Designing a minibinder against a nucleotide kinase

The target is a nucleotide kinase from Acholeplasmataceae, or possibly one domain of it.

Target sequence: MITIVTGKINEGKTTALKLMYHEDKKGDGFIAIKKMDGTNVHSFLATKLSTKEQKVLMLHKNYYSESFISTGKIGPYLINLFTLSWVEKSIEKMIKKKVEPIYLDEIGALELDGHGYDRILNKIIEANLDLIVTTRSDLLEKIKEHYNLKDVKVIEVSR

The site combines a loop, including Tyr64 and Glu66 to Ser70, with a helical stretch bearing Leu81, Phe82, Ser85, Glu88 and Lys89. The target's Lys55, Thr71 and Arg119 lie nearby. The binder has 67 residues.

Starting sequence: MNFHQMSREQLIEELVKRFSKKYPDVSKRRLERVAKRFTTEELIVVLEAFEDGDDRLLDKLARYIRQ

Here is the predicted structure of the unmutated complex.
Amino acid sequence: MITIVTGKINEGKTTALKLMYHEDKKGDGFIAIKKMDGTNVHSFLATKLSTKEQKVLMLHKNYYSESFISTGKIGPYLINLFTLSWVEKSIEKMIKKKVEPIYLDEIGALELDGHGYDRILNKIIEANLDLIVTTRSDLLEKIKEHYNLKDVKVIEVSR
Amino acid sequence: MNFHQMSREQLIEELVKRFSKKYPDVSKRRLERVAKRFTTEELIVVLEAFEDGDDRLLDKLARYIRQ
């Protein structure tokens, strides 16, 4: 079964995933945790649910350093090549071990363009494992079309 | 090969050696400059990609260096 948690920006989608994981006590996956520098967004940390291990996935361009190896960008954010690989390899292990549901936070424009988590999402869907993702409400229908999702459970969050 | 027992300098040298062999079109000088920016963990990840045949990661890194 595929579940999409949807809502507006900053409306509690990541919090909903965390609560679902803790209540269900099954599966594994990745959420996105925002890191602030004062009032400015510094980065988004890919955070593994089962271990709480964190790595910078997206870094605001204003904090760029030469140690950050970018594989792409979305808006003002650079995407870390090594962190993306880490998430993909972790999920491949989850697929091999039939870990489900698999949680993946912040599915959107990158994936609609064939980047970001697009490849690993297709692998989860092909494996016929339960999947729980978040996406913005204005992208919901495009995401359903892109992955050909016909019988999806939609959970709307607000606030 | 046990990459976790190698020094950072040894890891960089091995990475440059293998990467230059697989991607002979990539500037060795730029490769060395980029590899020196990697953490020890990242150096090991790249070397393990060579051991595992993970061309996706290696090809993306080559594209980054060619820029």

All structures here are computed, and each change in binding reflects a model's assessment of the interface rather than a measurement. Every design mutates the parent sequence, the best binder predicted up to that point.

We begin with E41S and L61R. Binder Glu41 forms a salt bridge with target Lys55, and binder Leu61 rests against target Leu81. The predicted outcome is a large loss of affinity. The model cannot place this variant reliably, but burying arginine beside a leucine is plausibly costly.

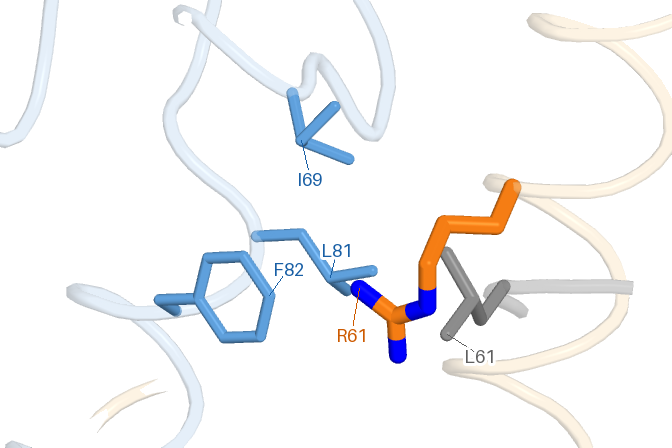
L61R near target Ile69, Leu81 and Phe82, with old side chains gray, new ones orange and target residues blue in all close-ups. In every panel, a dashed line is a polar contact in that particular model; a bond that most other predictions lack is treated as absent in the text.

Next come R37Q and E42R. Binder Arg37 hydrogen-bonds to the backbone of target Glu66, and binder Glu42 lies against target Phe82. The computed verdict is an impaired binder. Gln37 still hydrogen-bonds to Glu66, while Arg42 keeps Phe82 and adds a backbone bond to target Ser67, so the contacts do not explain the loss.

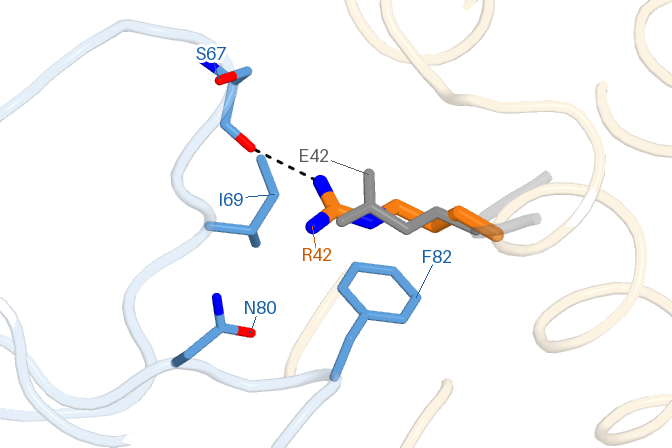
E42R with target Ser67, Ile69, Asn80 and Phe82.

E42L and Y64F change binder Glu42, beside target Phe82, and binder Tyr64, which touches target Ile69. Predicted binding trails the parent's by far. No dependable pose emerges. Both mutations remove polar groups, which may matter here, but neither can be blamed alone.

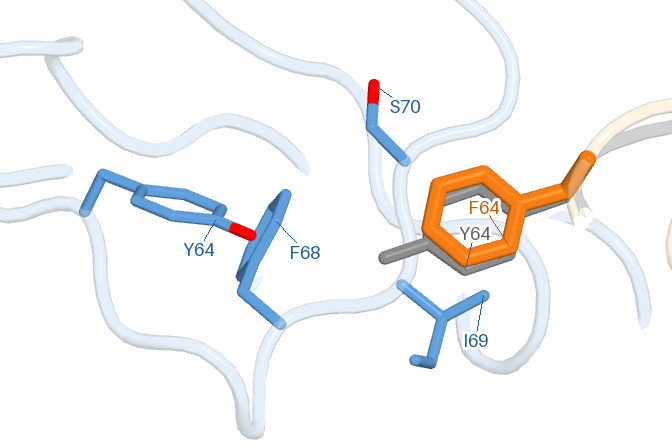
Y64F, overlaid on the earlier design's pose, with target Tyr64, Phe68, Ile69 and Ser70.

R37L and R56H replace two binder arginines. Arg37 contacts target Glu66, while Arg56 pairs with target Glu88 but also sits close to target Arg119. The modelled bond with the target is stronger, and this design becomes the parent sequence. Leu37 still touches Glu66, and His56 lies against Arg119. Relief of repulsion between like charges may outweigh the lost salt bridge and hydrogen bond.

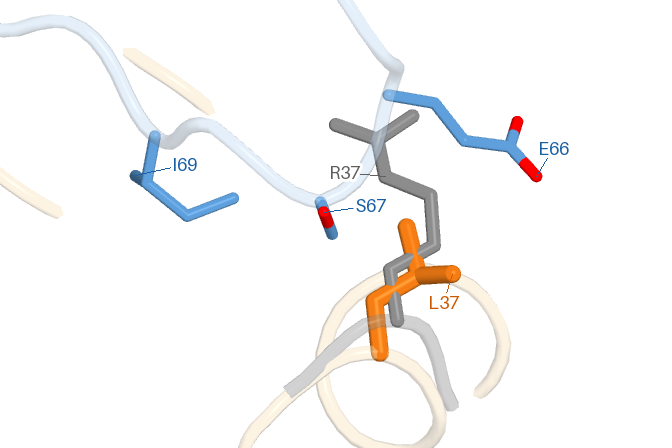
R37L with target Glu66, Ser67 and Ile69.

L57F and K60Q alter binder Leu57 and Lys60, both touching target Leu81. The pair is predicted to enhance affinity and is carried forward. Phe57 spans target Leu81, Phe82 and Ser85, and Gln60 adds a hydrogen bond to target Thr71. Binder His56 and Tyr64 also gain hydrogen bonds, to the target's Arg119 and Tyr64 respectively. Fuller coverage of the hydrophobic patch probably contributes.

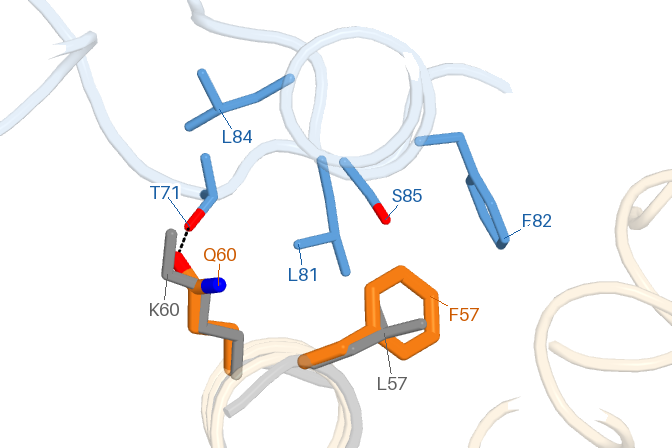
L57F and K60Q with target Thr71, Leu81, Phe82, Leu84 and Ser85.

Now consider L43R, H56R and Q60R. Binder Leu43 has no lasting target contact, whereas His56 and Gln60 hydrogen-bond to target Arg119 and Thr71. The prediction is a loss of affinity. Arg43 stays off the interface, and Arg60 trades Thr71 for a salt bridge with target Glu88. Arg56 again puts positive charge beside Arg119, a likely penalty, and binder Tyr64 loses its hydrogen bond.

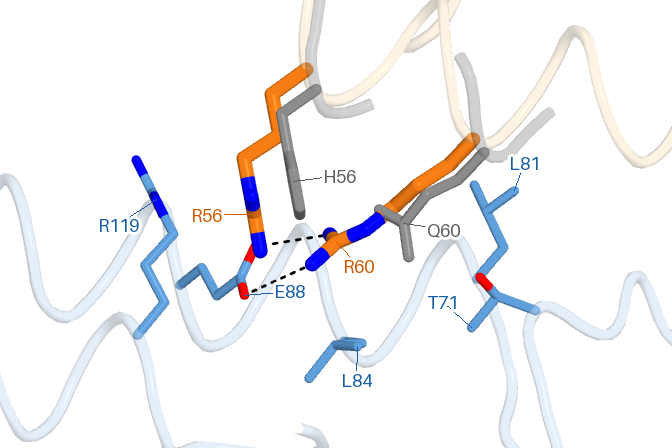
Q60R and H56R with target Thr71, Leu81, Leu84, Glu88 and Arg119.

L37Y and F57S replace binder Leu37, against target Glu66, and binder Phe57, over target Leu81, Phe82 and Ser85. The model's verdict is a badly impaired binder. Tyr37 hydrogen-bonds to Glu66 and reaches target Ser67, but Ser57 only grazes target Ser85 and Lys89. Uncovering the hydrophobic patch is the likelier cause.

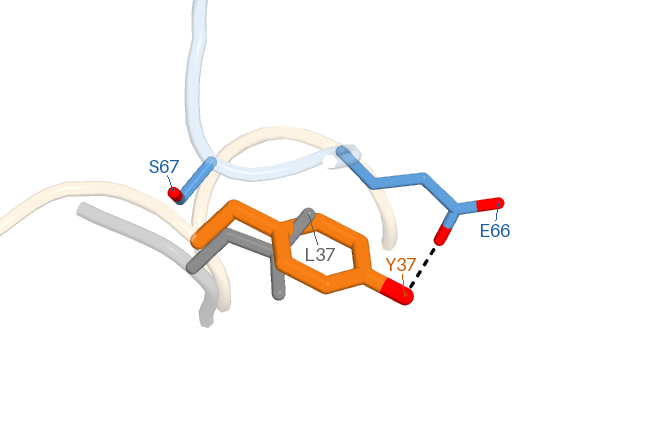
L37Y with target Glu66 and Ser67.

Y23F and H56W change binder Tyr23, away from the interface, and binder His56, bonded to target Arg119. Predicted binding resembles that of the parent sequence, which stays. Phe23 makes no steady contact. Trp56 loses the hydrogen bond but touches both Arg119 and target Leu81, perhaps an even exchange.

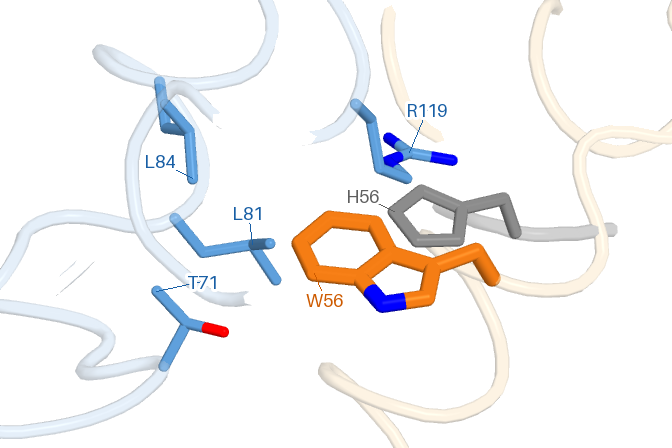
H56W with target Thr71, Leu81, Leu84 and Arg119.

H56F and Q60E act on the binder residues that hydrogen-bond to target Arg119 and Thr71. The modelled interaction is about as strong as before, so the parent is unchanged. Phe56 lies against Arg119, and Glu60 keeps both Thr71 and target Leu81. A ring at position 56 seems sufficient without a hydrogen bond.

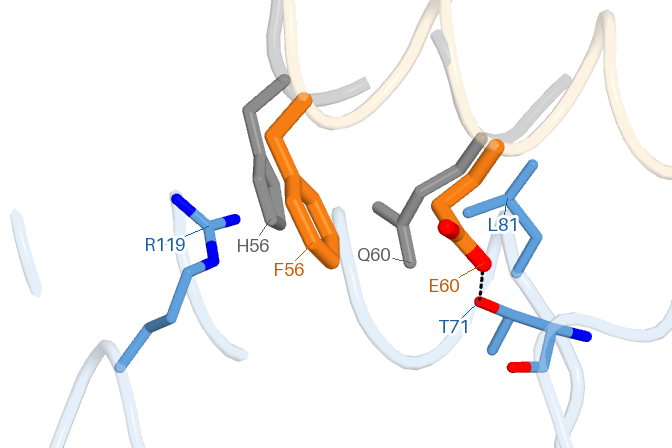
Q60E and H56F with target Thr71, Leu81 and Arg119.

E42K and Y64N replace binder Glu42, beside target Phe82, and binder Tyr64, which bonds to the target's Tyr64 and touches its Ile69 and Ser70. They are predicted to reduce affinity greatly. Lys42 keeps Phe82, while Asn64 keeps Ile69 and bonds instead to the Ser70 backbone. These contacts explain little, though positive charge at position 42 has again accompanied a loss.

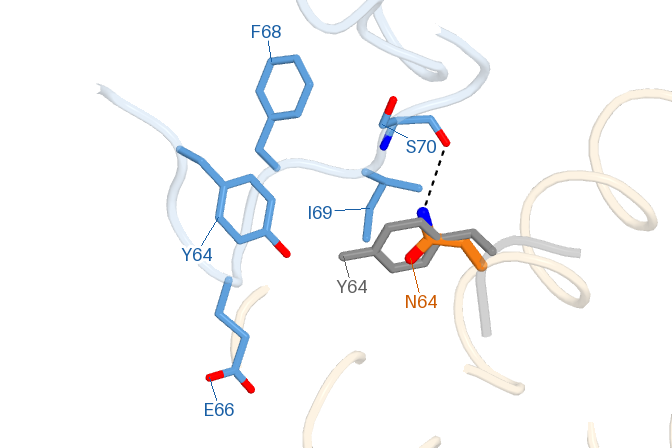
Y64N with target Tyr64, Glu66, Phe68, Ile69 and Ser70.

F57M and L61G change binder Phe57 and Leu61, which both contact target Leu81. The expected outcome is a large loss of affinity. Met57 retains target Leu81 and Phe82 but not Ser85, and Gly61 scarcely reaches Leu81. Packing is thinner, and glycine may also destabilize the binder's helix.

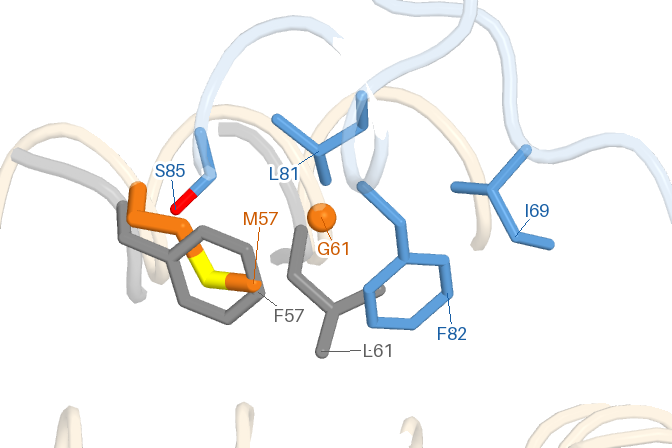
F57M and L61G with target Ile69, Leu81, Phe82 and Ser85.

The next design combines F38M, E41D and Y64K. Binder Phe38 touches target Ile69 and Phe82, binder Glu41 pairs with target Lys55, and binder Tyr64 contacts the target loop. The computed verdict is an equivalent binder, and it is not adopted. Met38 keeps only Phe82, Asp41 loses the salt bridge, and Lys64 just brushes target Ile69 and Ser70. The lost contacts appear dispensable in this combination.

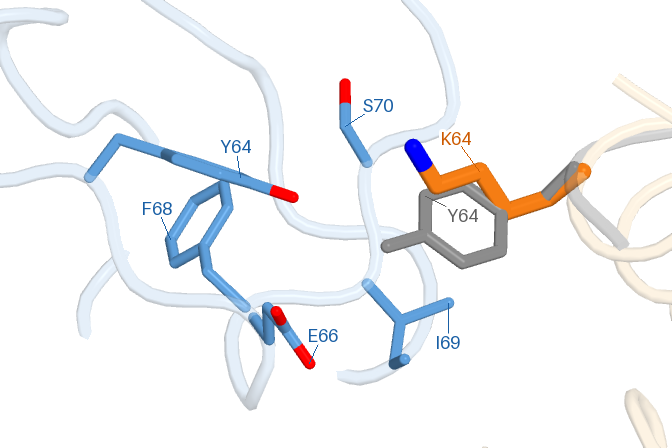
Y64K with target Tyr64, Glu66, Phe68, Ile69 and Ser70.

E42Q, H56W and Y64H alter binder Glu42 at target Phe82, binder His56 at target Arg119, and binder Tyr64 at the target loop. Predicted binding surpasses the parent's, and all three mutations enter the parent sequence. Gln42 keeps Phe82, Trp56 adds target Leu81, and His64 touches target Ile69 and bonds to the Ser70 backbone. Binder Arg33 gains a salt bridge with target Glu66. That bridge and the backbone bond also occur in weaker designs, and H56W looked neutral earlier, so the source of the gain is uncertain.

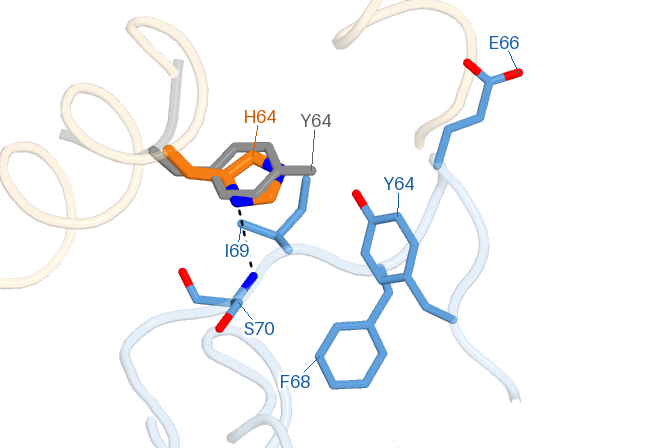
Y64H with target Tyr64, Glu66, Phe68, Ile69 and Ser70.

F38L and W56F replace binder Phe38, on target Ile69 and Phe82, and binder Trp56, on target Leu81 and Arg119. The modelled bond is about as strong as the parent's, and the parent stays. Leu38 preserves both contacts, while Phe56 keeps only Arg119. Both positions apparently tolerate some variation in size.

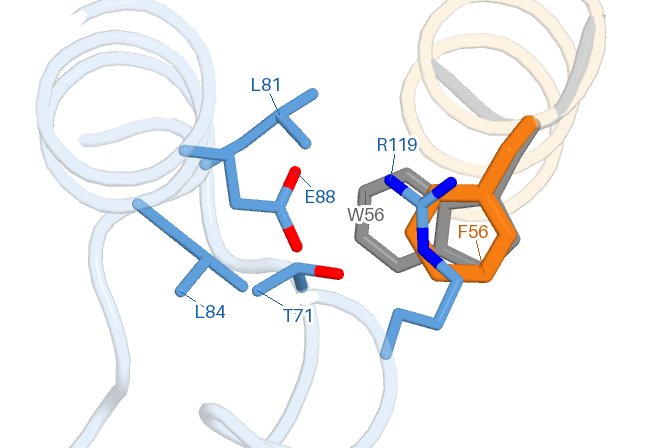
W56F with target Thr71, Leu81, Leu84, Glu88 and Arg119.

F38G and F57M remove the binder's two phenylalanines that flank target Phe82. They are predicted to reduce affinity. Gly38 has no steady contact, and Met57 again misses target Ser85. The loss of hydrophobic bulk is a likely reason.

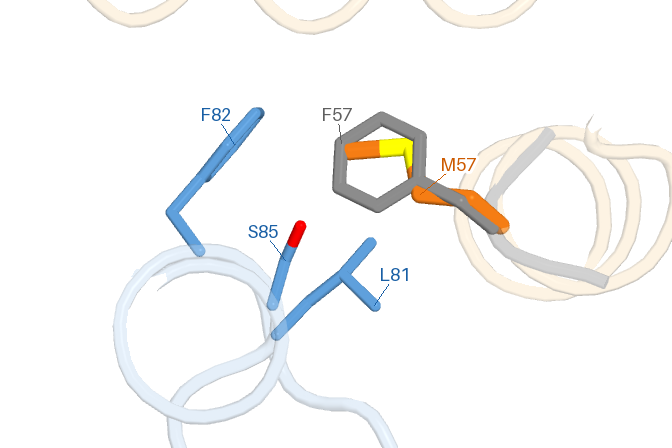
F57M with target Leu81, Phe82 and Ser85.

E41R and V46W change binder Glu41, paired with target Lys55, and binder Val46, against target Phe82. The predicted outcome is a steep drop in affinity. Arg41 finds no partner, while Trp46 spreads over target Ile69, Leu81 and Phe82. Binder Asp54 loses its salt bridge to target Lys89, and binder His64 moves its backbone bond from target Ser70 to Glu66. The large indole may be displacing the binder.

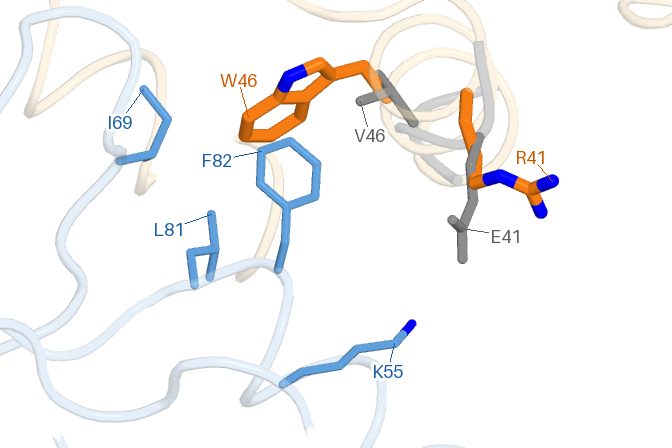
V46W and E41R with target Lys55, Ile69, Leu81 and Phe82.

L37W, F57L and L61Q replace binder Leu37, on target Glu66 and Ser67, binder Phe57, over the hydrophobic patch, and binder Leu61, now only lightly touching target Ile69 and Leu81. The computed verdict is a severely impaired binder. No trustworthy pose is found, though weakened hydrophobic packing at positions 57 and 61 would fit earlier results.

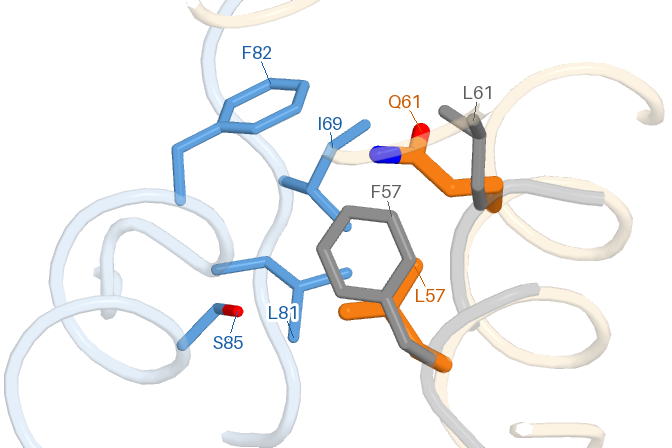
F57L and L61Q with target Ile69, Leu81, Phe82 and Ser85.

V46I, F57Y and H64D alter binder Val46 and Phe57, both on target Phe82, and binder His64, bonded to target Ser70. Predicted binding falls far behind the parent's. The placement is again uncertain, so crowding around Phe82 is only a possible explanation.

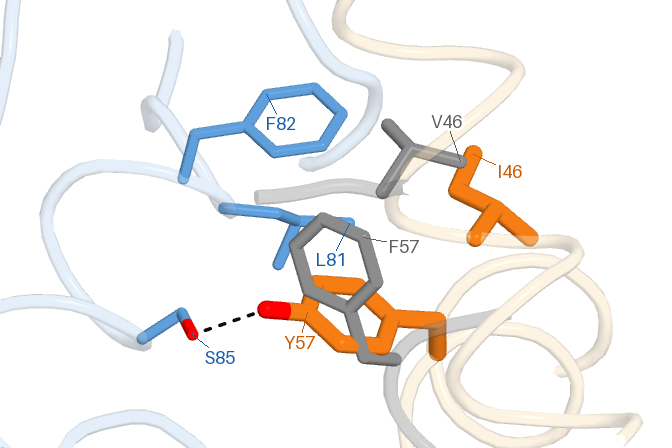
F57Y and V46I with target Leu81, Phe82 and Ser85.

L37N and V46I change binder Leu37, against target Glu66 and Ser67, and binder Val46, against target Phe82. The modelled bond is much weaker. Asn37 loses touch with the loop, Ile46 keeps Phe82, and binder His64 loses its bond to target Ser70. Every enlargement of Val46 accompanies a large loss, suggesting a tight space, although none is tested alone.

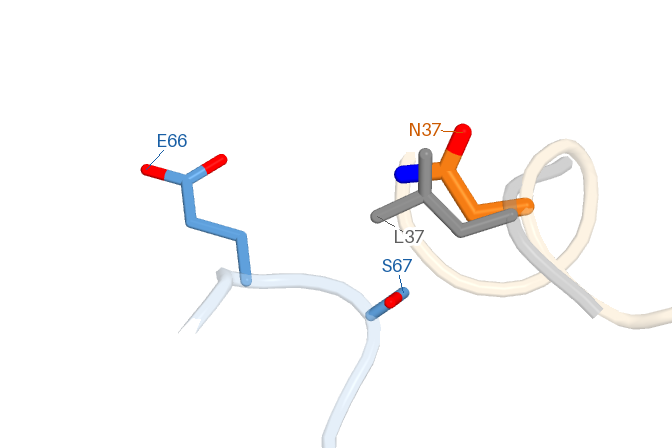
L37N with target Glu66 and Ser67.

The best design therefore carries R37L, E42Q, R56W, L57F, K60Q and Y64H. Its interface is modelled with confidence, and it is predicted to bind far better than the starting sequence.

Final sequence: MNFHQMSREQLIEELVKRFSKKYPDVSKRRLERVAKLFTTEQLIVVLEAFEDGDDWFLDQLARHIRQ

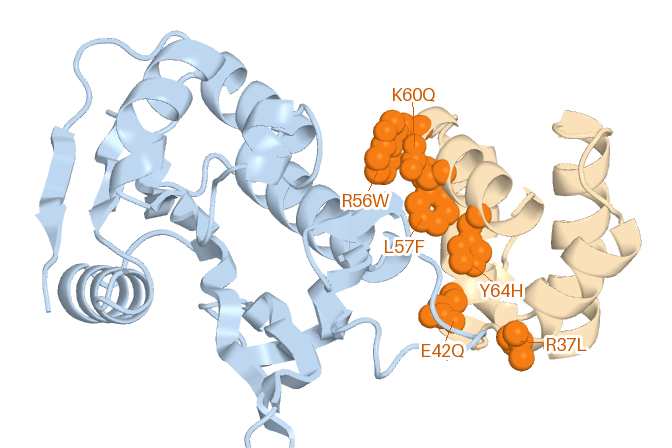
The final complex, with the target pale blue, the binder pale orange and side chains that differ from the start as orange spheres.

The predictions favor a hydrophobic center over the target's Ile69, Leu81 and Phe82. On the binder, this means phenylalanine at 57, a sizable nonpolar residue at 38, valines at 45 and 46, and leucine at 61. Around that center they favor an uncharged ring at 56 against target Arg119, glutamine or glutamate at 60 for target Thr71, glutamine at 42, and leucine at 37 and histidine at 64 along the target loop. Binder Arg33, Glu41 and Asp54 pair with target Glu66, Lys55 and Lys89, although the Lys55 bridge seems expendable. Since the mutations come in groups, the cautions are inferences: avoid positive charge at binder positions 42 and 56, extra bulk at 46, and small or polar replacements at 57 and 61.